A protein surface made of helices and lined with glutamate, glutamine and serine poses an awkward chemical problem. Water already satisfies these polar groups, so a binder must replace the hydrogen bonds it displaces while covering what nonpolar surface it can find. The target here, an ATP-cone domain-containing protein from the Microgenomates group, presents such a site, and the binder is a nanobody. None of these binders has been made or assayed; all structures and effects on binding are predictions.

Target sequence: MEIQVRKRDGNLEPWSYDKLVAAIGKAGIPVQEAEEIASSVQSWAQQSAVDGNIDSTQIRDKVIEALKSQFPSESRNFETYKKE

Starting nanobody: QVQLQESGGGLVQPGSSLRLSCAASGFTLSDYYMHWVRQAPGKGPEWVSIIFRLPYLINYATSVKGRFSISRDNPSKTLYLQMNSLRPEDSAVYYCARQLRLSRGATPFEYIDYRGQGTQVTVSS

Folding the sequences together gives this model.
Amino acid sequence: MEIQVRKRDGNLEPWSYDKLVAAIGKAGIPVQEAEEIASSVQSWAQQSAVDGNIDSTQIRDKVIEALKSQFPSESRNFETYKKE
Amino acid sequence: QVQLQESGGGLVQPGSSLRLSCAASGFTLSDYYMHWVRQAPGKGPEWVSIIFRLPYLINYATSVKGRFSISRDNPSKTLYLQMNSLRPEDSAVYYCARQLRLSRGATPFEYIDYRGQGTQVTVSS
């Protein structure tokens, strides 16, 4: 049920839908579409997590995939951001 | 009145294909996230697939990915599930459902509204 995100430093943090929406919005996506993309990524993560864990890099890649077809400029913005 | 009517099930052999239909009325199909869910006798419901309002956003359960394809035809107000390479473990009653509100970390079938009686798929060798 609950997913943990494995960060690049190895630390785990709980899944946050709102954090994901904010990250997508920062790339220039309007809030309604950012929420829908975040919901799609969350649904994928629930199916893809291993022992309840998913890597932050997998999440990033899935967001990029979800953006490419309809939001190509914003996909490039998201790709070029440095990981926080 | 909101209605969902499933059809297209049947008794087939392993490896066969079936296309399920879900006729929607009483709401605008394209305004909702739509699901397929299945339930085998004596088991709890198993989520199968979701299609979002952005129609290229689609997810599948790992057990069906690569074999099943969800789609939506807005003019005919119909949701579809194309099922290929069917296996005996796919035998179940299949339901379509709409999602009533956004889930924030809950299971996929939280807030899912079932309306029809489903359509039986039986895969038997």

Residues are numbered sequentially along each chain, not by an antibody scheme. The starting nanobody meets the target with its three variable loops, CDR1 to CDR3, and with part of its framework. Each design is built on, and compared with, the current lead, which is initially this starting sequence.

## Design 1: G105Q

Gly105, in the binder's CDR3, only grazes target Gln42 and Gln46. Giving it a glutamine side chain is predicted to be harmless, with no real gain, so the current lead stays. Gln105 hydrogen-bonds to target Gln42 through its backbone, and the added side chain seems to contribute little.

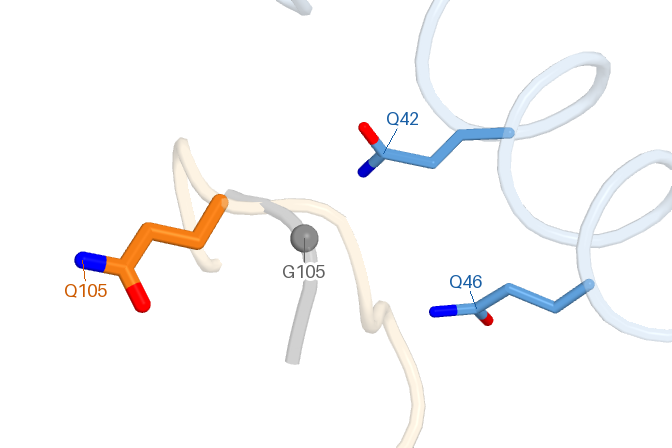
G105Q is shown near target Gln42 and Gln46, with the old residue in gray, the new side chain in orange and target residues in blue. Only one of the repeated predictions is pictured each time, with dashes for its possible hydrogen bonds; the text goes by what most predictions agree on, which may be fewer bonds.

## Design 2: R53Y

Tyrosine replaces Arg53 of CDR2, which lies against target Glu36, forms a salt bridge with it and also hydrogen-bonds to it through the backbone. The substitution is predicted to be harmful and is dropped. The variant cannot be placed reliably on the target; perhaps a rigid, neutral ring fits poorly beside the carboxylate.

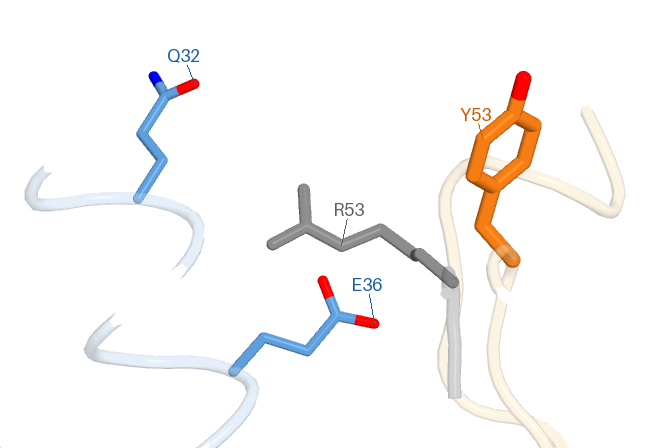
R53Y is laid onto the earlier design's pose, beside target Gln32 and Glu36.

## Design 3: R53T/L102V

Here Arg53, the partner of target Glu36, becomes threonine, while valine replaces CDR3's Leu102, which brushes target Tyr17 and Ser39. Together they are predicted to be harmless, and neither is carried forward. Val102 makes no lasting contact. Thr53 keeps the backbone bond to target Glu36 and trades the salt bridge for a side-chain hydrogen bond, suggesting that a small polar donor can stand in for a positive charge.

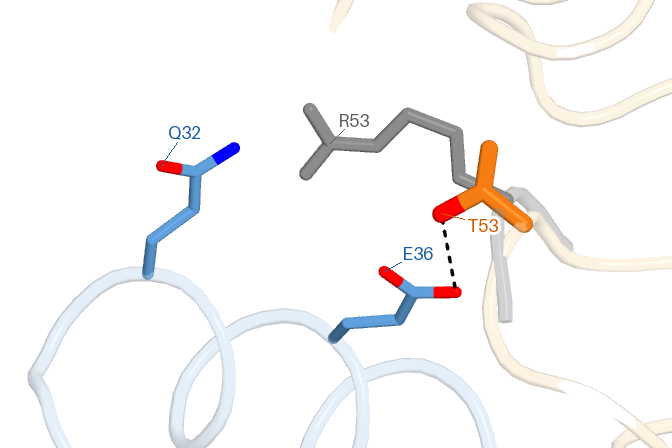
R53T is shown with target Gln32 and Glu36.

## Design 4: L57T

Binder Leu57, in CDR2, rests on target Glu36, Ile37, Ser40 and Ala66. Threonine in its place is predicted to be harmful, so leucine stays. No dependable bound structure emerges, but a shorter, polar side chain would probably cover this partly hydrophobic patch less well.

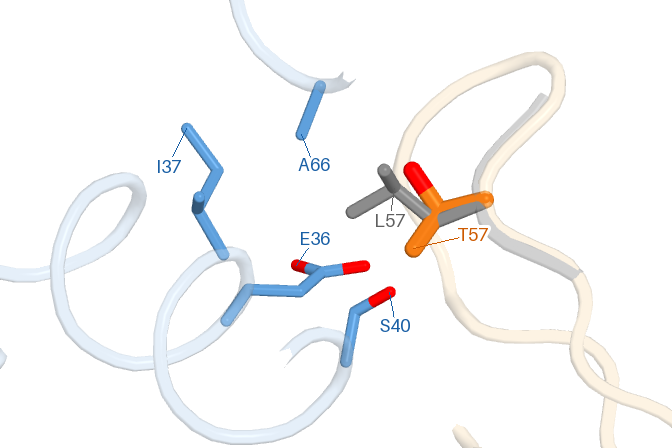
L57T is overlaid on the earlier pose, among target Glu36, Ile37, Ser40 and Ala66.

## Design 5: L57I

Isoleucine has the size and hydrophobicity of Leu57, which covers target Ile37 and Ala66, but branches closer to the backbone. The exchange is predicted to be harmful and is not kept. The binding geometry is again uncertain, though the result implies that shape matters here as well as hydrophobicity.

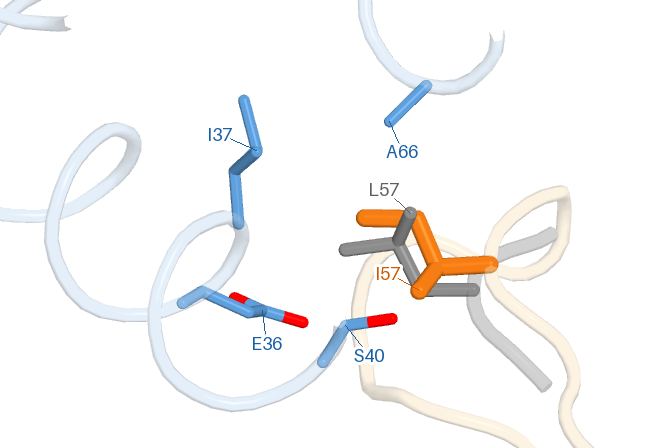
L57I appears with target Glu36, Ile37, Ser40 and Ala66.

## Design 6: Y56L/N59Y

Both substitutions fall in CDR2. Tyr56 leans on target Gln70 and hydrogen-bonds to it, while Asn59 bonds to the backbone of target Ser40 and sits against target Ser43 and Trp44. The pair is predicted to be harmful, leaving the current lead in place. Each change removes a side chain that makes a hydrogen bond, but there is no trustworthy model of the complex, and this design cannot apportion the blame.

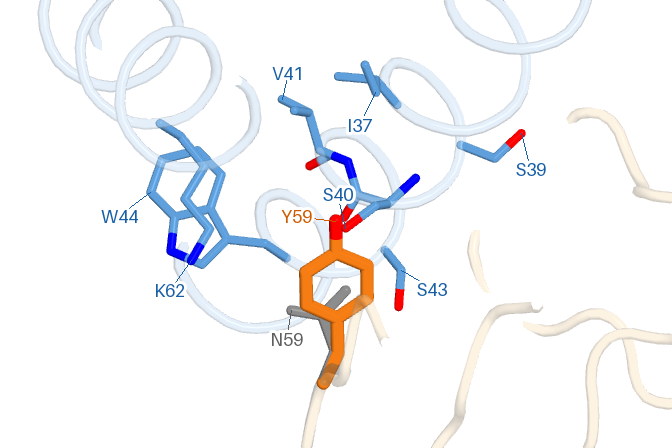
N59Y is laid onto the earlier pose, with target Ile37, Ser39, Ser40, Val41, Ser43, Trp44 and Lys62.

## Design 7: G105H

Histidine takes the place of CDR3's Gly105, at the edge of target Gln42 and Gln46. It is predicted to be harmless but no improvement, and is not retained. His105 finds no stable partner on the target, so its ring probably faces solvent.

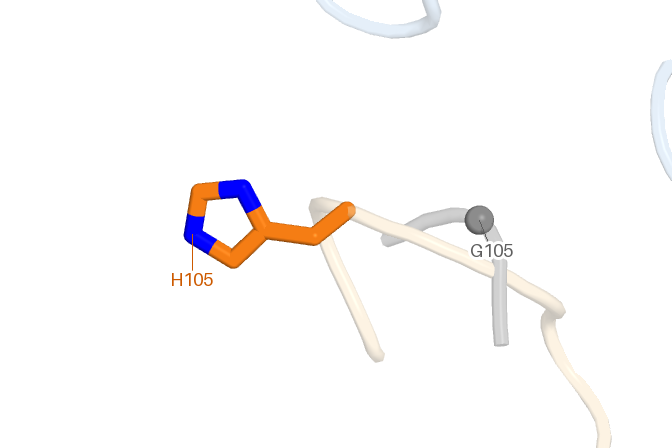
G105H is shown with the old binder laid onto the new pose and no target residue near enough to draw.

## Design 8: L102H

The binder's Leu102, in light contact with target Tyr17 and Ser39, becomes histidine. This too is predicted to be harmless, and the current lead is unchanged. His102 just reaches target Glu35, and framework Thr62 no longer packs against target Gln47. Leucine apparently offers little contact to lose here.

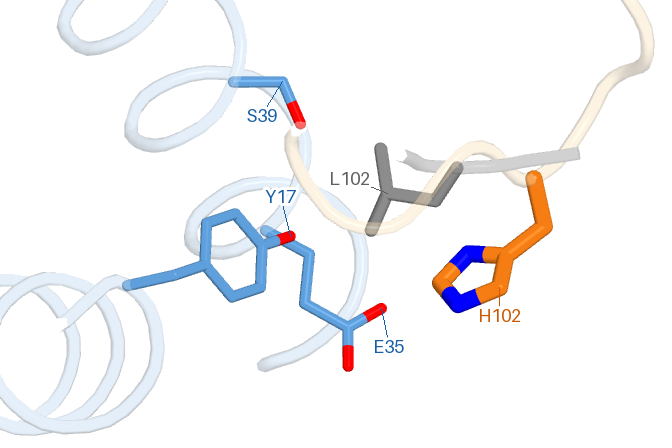
L102H is shown near target Tyr17, Glu35 and Ser39.

## Design 9: S103N

Ser103 of CDR3 hydrogen-bonds to target Gln42 through its own backbone. Asparagine here is predicted to be harmless, without displacing the current lead. Asn103 holds no steady contact and binder Thr62 loses its packing on target Gln47, but binder Leu102 settles against target Glu35 and Glu36. The gains and losses may cancel.

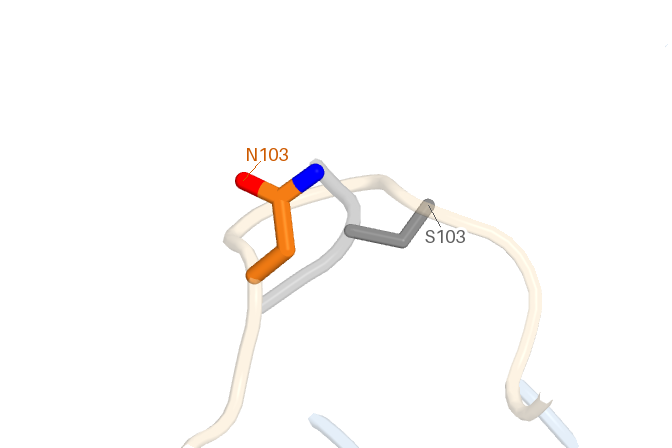
S103N is shown with no target residue close enough to draw.

## Design 10: N59Y

Tyrosine now replaces binder Asn59 alone, where it meets target Ser40, Ser43 and Trp44. By itself the substitution is predicted to be harmful, and it is discarded. No convincing pose results; a bulky ring presumably cannot reproduce the small amide's bond to the target backbone. This could account for Design 6, though the effect of Y56L remains unknown.

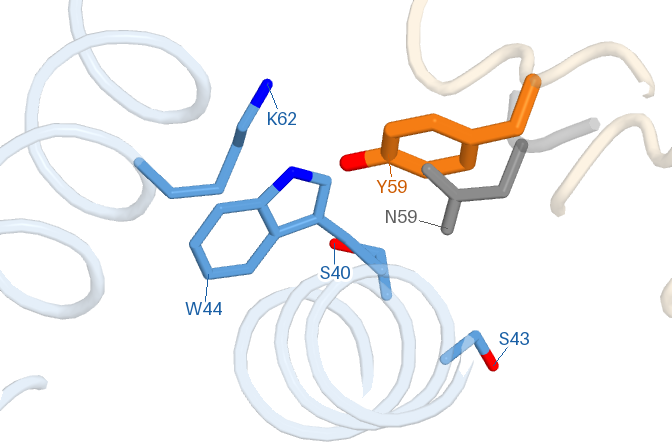
N59Y appears with target Ser40, Ser43, Trp44 and Lys62.

## Design 11: L57R

Arginine replaces binder Leu57 on the patch formed by target Glu36, Ile37, Ser40 and Ala66. The change is predicted to be harmful, so leucine remains. The complex is poorly defined, but a long, charged side chain probably suits this patch badly despite the nearby glutamate. As with threonine and isoleucine, leucine's particular fit seems to be lost.

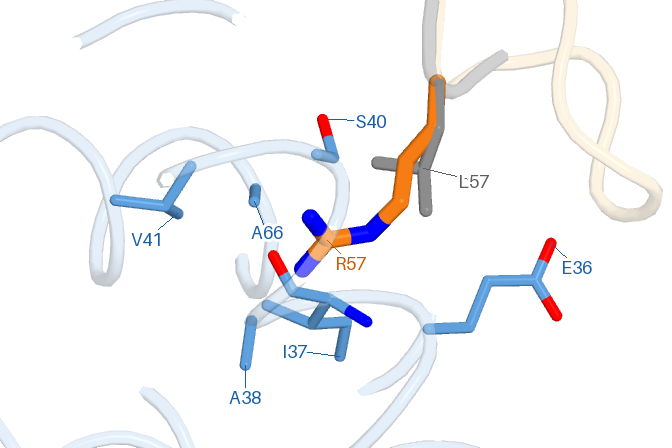
L57R is overlaid on the earlier pose, with target Glu36, Ile37, Ala38, Ser40, Val41 and Ala66.

## Design 12: F52R

The ring of Phe52, in CDR2, lies across target Glu36, Ser39 and Ser40. Swapping it for arginine is predicted to be harmful, and the swap is dropped. With no reliable placement to inspect, the likely reading is that an opposite charge near the glutamate cannot make up for the ring's packing.

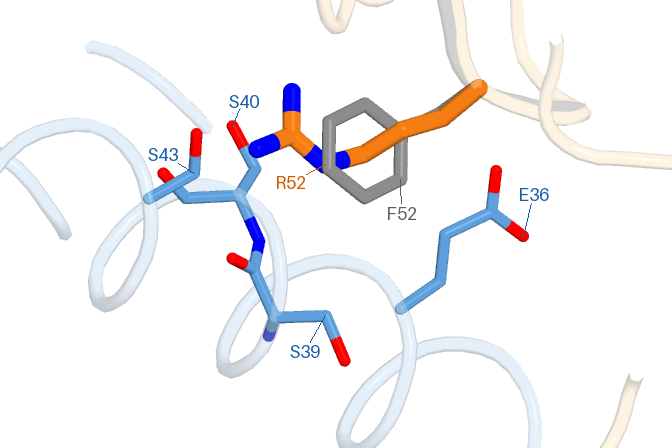
F52R is laid onto the earlier pose, beside target Glu36, Ser39, Ser40 and Ser43.

## Design 13: L102P/G105T

This design alters two loosely engaged CDR3 residues: Leu102, near target Tyr17 and Ser39, and Gly105, near target Gln42 and Gln46. The combination is predicted to be helpful and becomes the current lead. Pro102 touches the same residues just as lightly, and Thr105 gains a backbone hydrogen bond to target Gln42. Gln105 makes that bond in Design 1 without benefit, so the contacts alone do not explain the result. Proline and threonine both restrict backbone motion and may steady the loop, but neither can be credited separately.

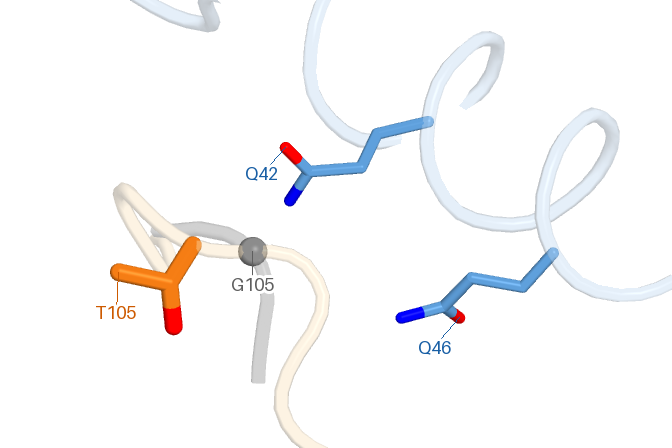
G105T is shown with target Gln42 and Gln46.

## Design 14: A106G

Ala106 of CDR3, whose backbone hydrogen-bonds to target Gln46, loses its methyl group. This is predicted to be very helpful, and Gly106 joins the current lead. The bond to target Gln46 persists, and neighboring Thr105 gains a backbone-to-backbone hydrogen bond with target Met1. Glycine allows backbone angles that alanine disfavors, which may let the loop reach the target's N-terminus.

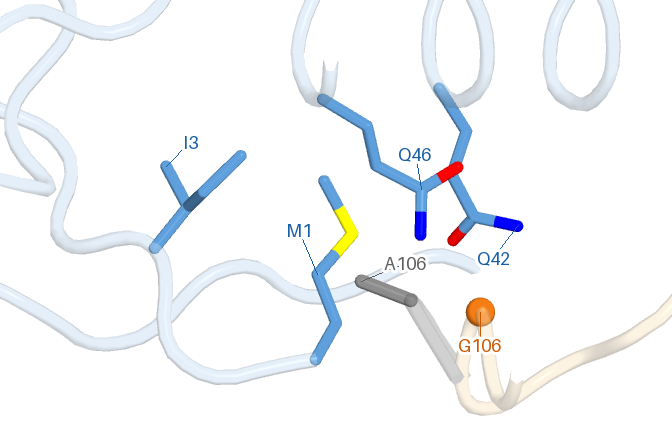
A106G appears with target Met1, Ile3, Gln42 and Gln46.

## Design 15: F52N

Asparagine replaces binder Phe52 over target Glu36, Ser39 and Ser40. It is predicted to be severely harmful and is rejected. No credible bound arrangement is found. Taken with F52R, this suggests that the helix favors a broad nonpolar face here, even though its own side chains are polar.

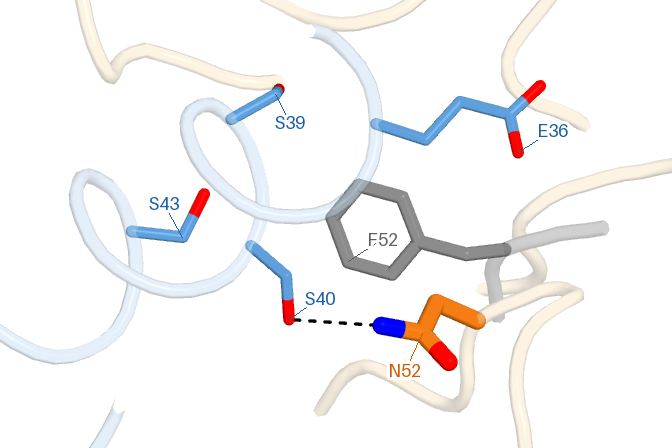
F52N is shown with target Glu36, Ser39, Ser40 and Ser43.

## Design 16: S103M

Binder Ser103, with its backbone bond to target Gln42, becomes methionine. The substitution is predicted to be harmful, so serine stays. The backbone of Met103 bonds to target Ser39 as well as Gln42, but binder Arg53 loses its packing on target Gln32 and Glu36, and Thr105 loses its bond to target Met1. The long side chain may shift the loop at a cost that asparagine, tried on an earlier lead, does not incur.

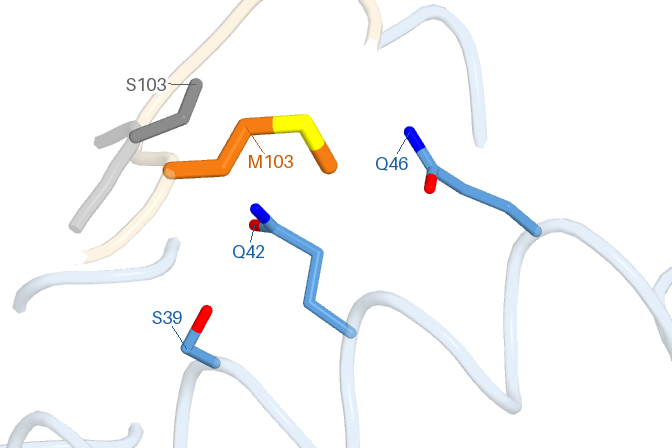
S103M appears with target Ser39, Gln42 and Gln46.

## Design 17: P102I

Isoleucine replaces CDR3's Pro102, which skims target Tyr17, Glu35 and Ser39. This is predicted to be harmful, and proline is retained. Ile102 packs against those residues and target Glu36, while binder Leu57 gains packing on target Glu36 and binder Asn59 a hydrogen bond to target Ser40. However, the bond from Thr105 to target Met1 disappears again. In this version of the loop, conformation seems to matter more than added contact.

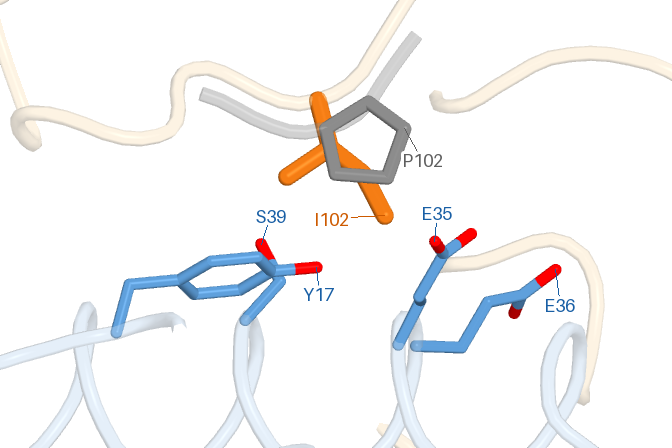
P102I is shown with target Tyr17, Glu35, Glu36 and Ser39.

## Design 18: L54N

Leu54, in CDR2, lies against target Glu33, Glu36 and Ile37, and its backbone hydrogen-bonds to that same Glu36. Asparagine here is predicted to be highly helpful and enters the current lead. Asn54 keeps the backbone bond and exchanges the packing for hydrogen bonds to target Ser69 and Gln70. An amide that can both donate and accept probably suits this polar region better than a hydrocarbon does.

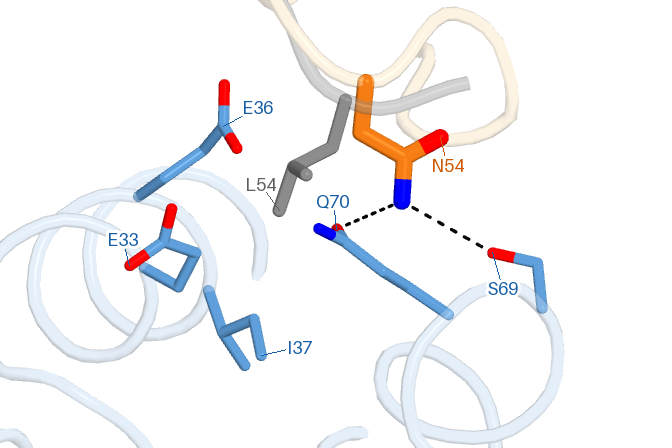
L54N appears with target Glu33, Glu36, Ile37, Ser69 and Gln70.

## What the predictions favor

The best design overall is Design 18, which carries L54N/L102P/G105T/A106G. It is predicted to be far better than the start, and its interface is modelled with confidence.

Final sequence: QVQLQESGGGLVQPGSSLRLSCAASGFTLSDYYMHWVRQAPGKGPEWVSIIFRNPYLINYATSVKGRFSISRDNPSKTLYLQMNSLRPEDSAVYYCARQLRPSRTGTPFEYIDYRGQGTQVTVSS

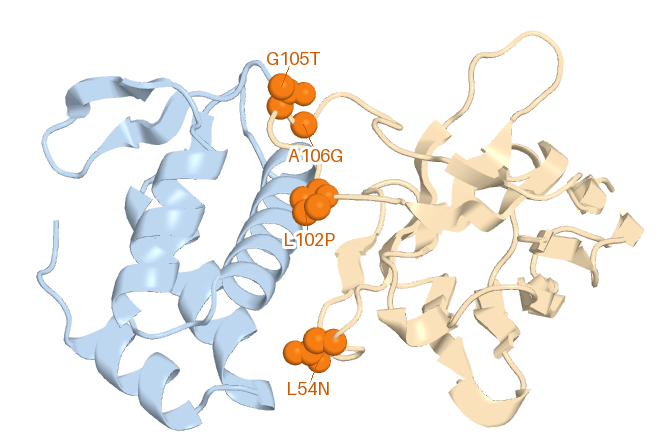
The final complex shows the target in pale blue, the binder in pale orange and the side chains that differ from the start as orange spheres.

The predictions favor an interface carried by CDR2 on the target helix around Glu36 and Ser40. The binder does best with an aromatic ring at Phe52, leucine's particular shape at Leu57, and small amides at Asn54 and Asn59. Position 53 appears to want a hydrogen-bond donor that fits beside target Glu36, whether arginine or threonine. Other binder residues contribute contacts but are never varied: Tyr33 on target Glu36, Trp47 and Thr62 on target Gln47, and Arg104 on target Tyr17 and Asp18.

In CDR3, the predictions favor Pro102, Ser103, Thr105 and Gly106 together, compact residues that seem to present the loop's backbone to target Met1, Gln42 and Gln46. They argue against larger side chains that add contacts there at the expense of the bond to target Met1. In CDR2, they argue against tyrosine at 53 or 59, polar or charged residues at 52 or 57, and even isoleucine in place of Leu57.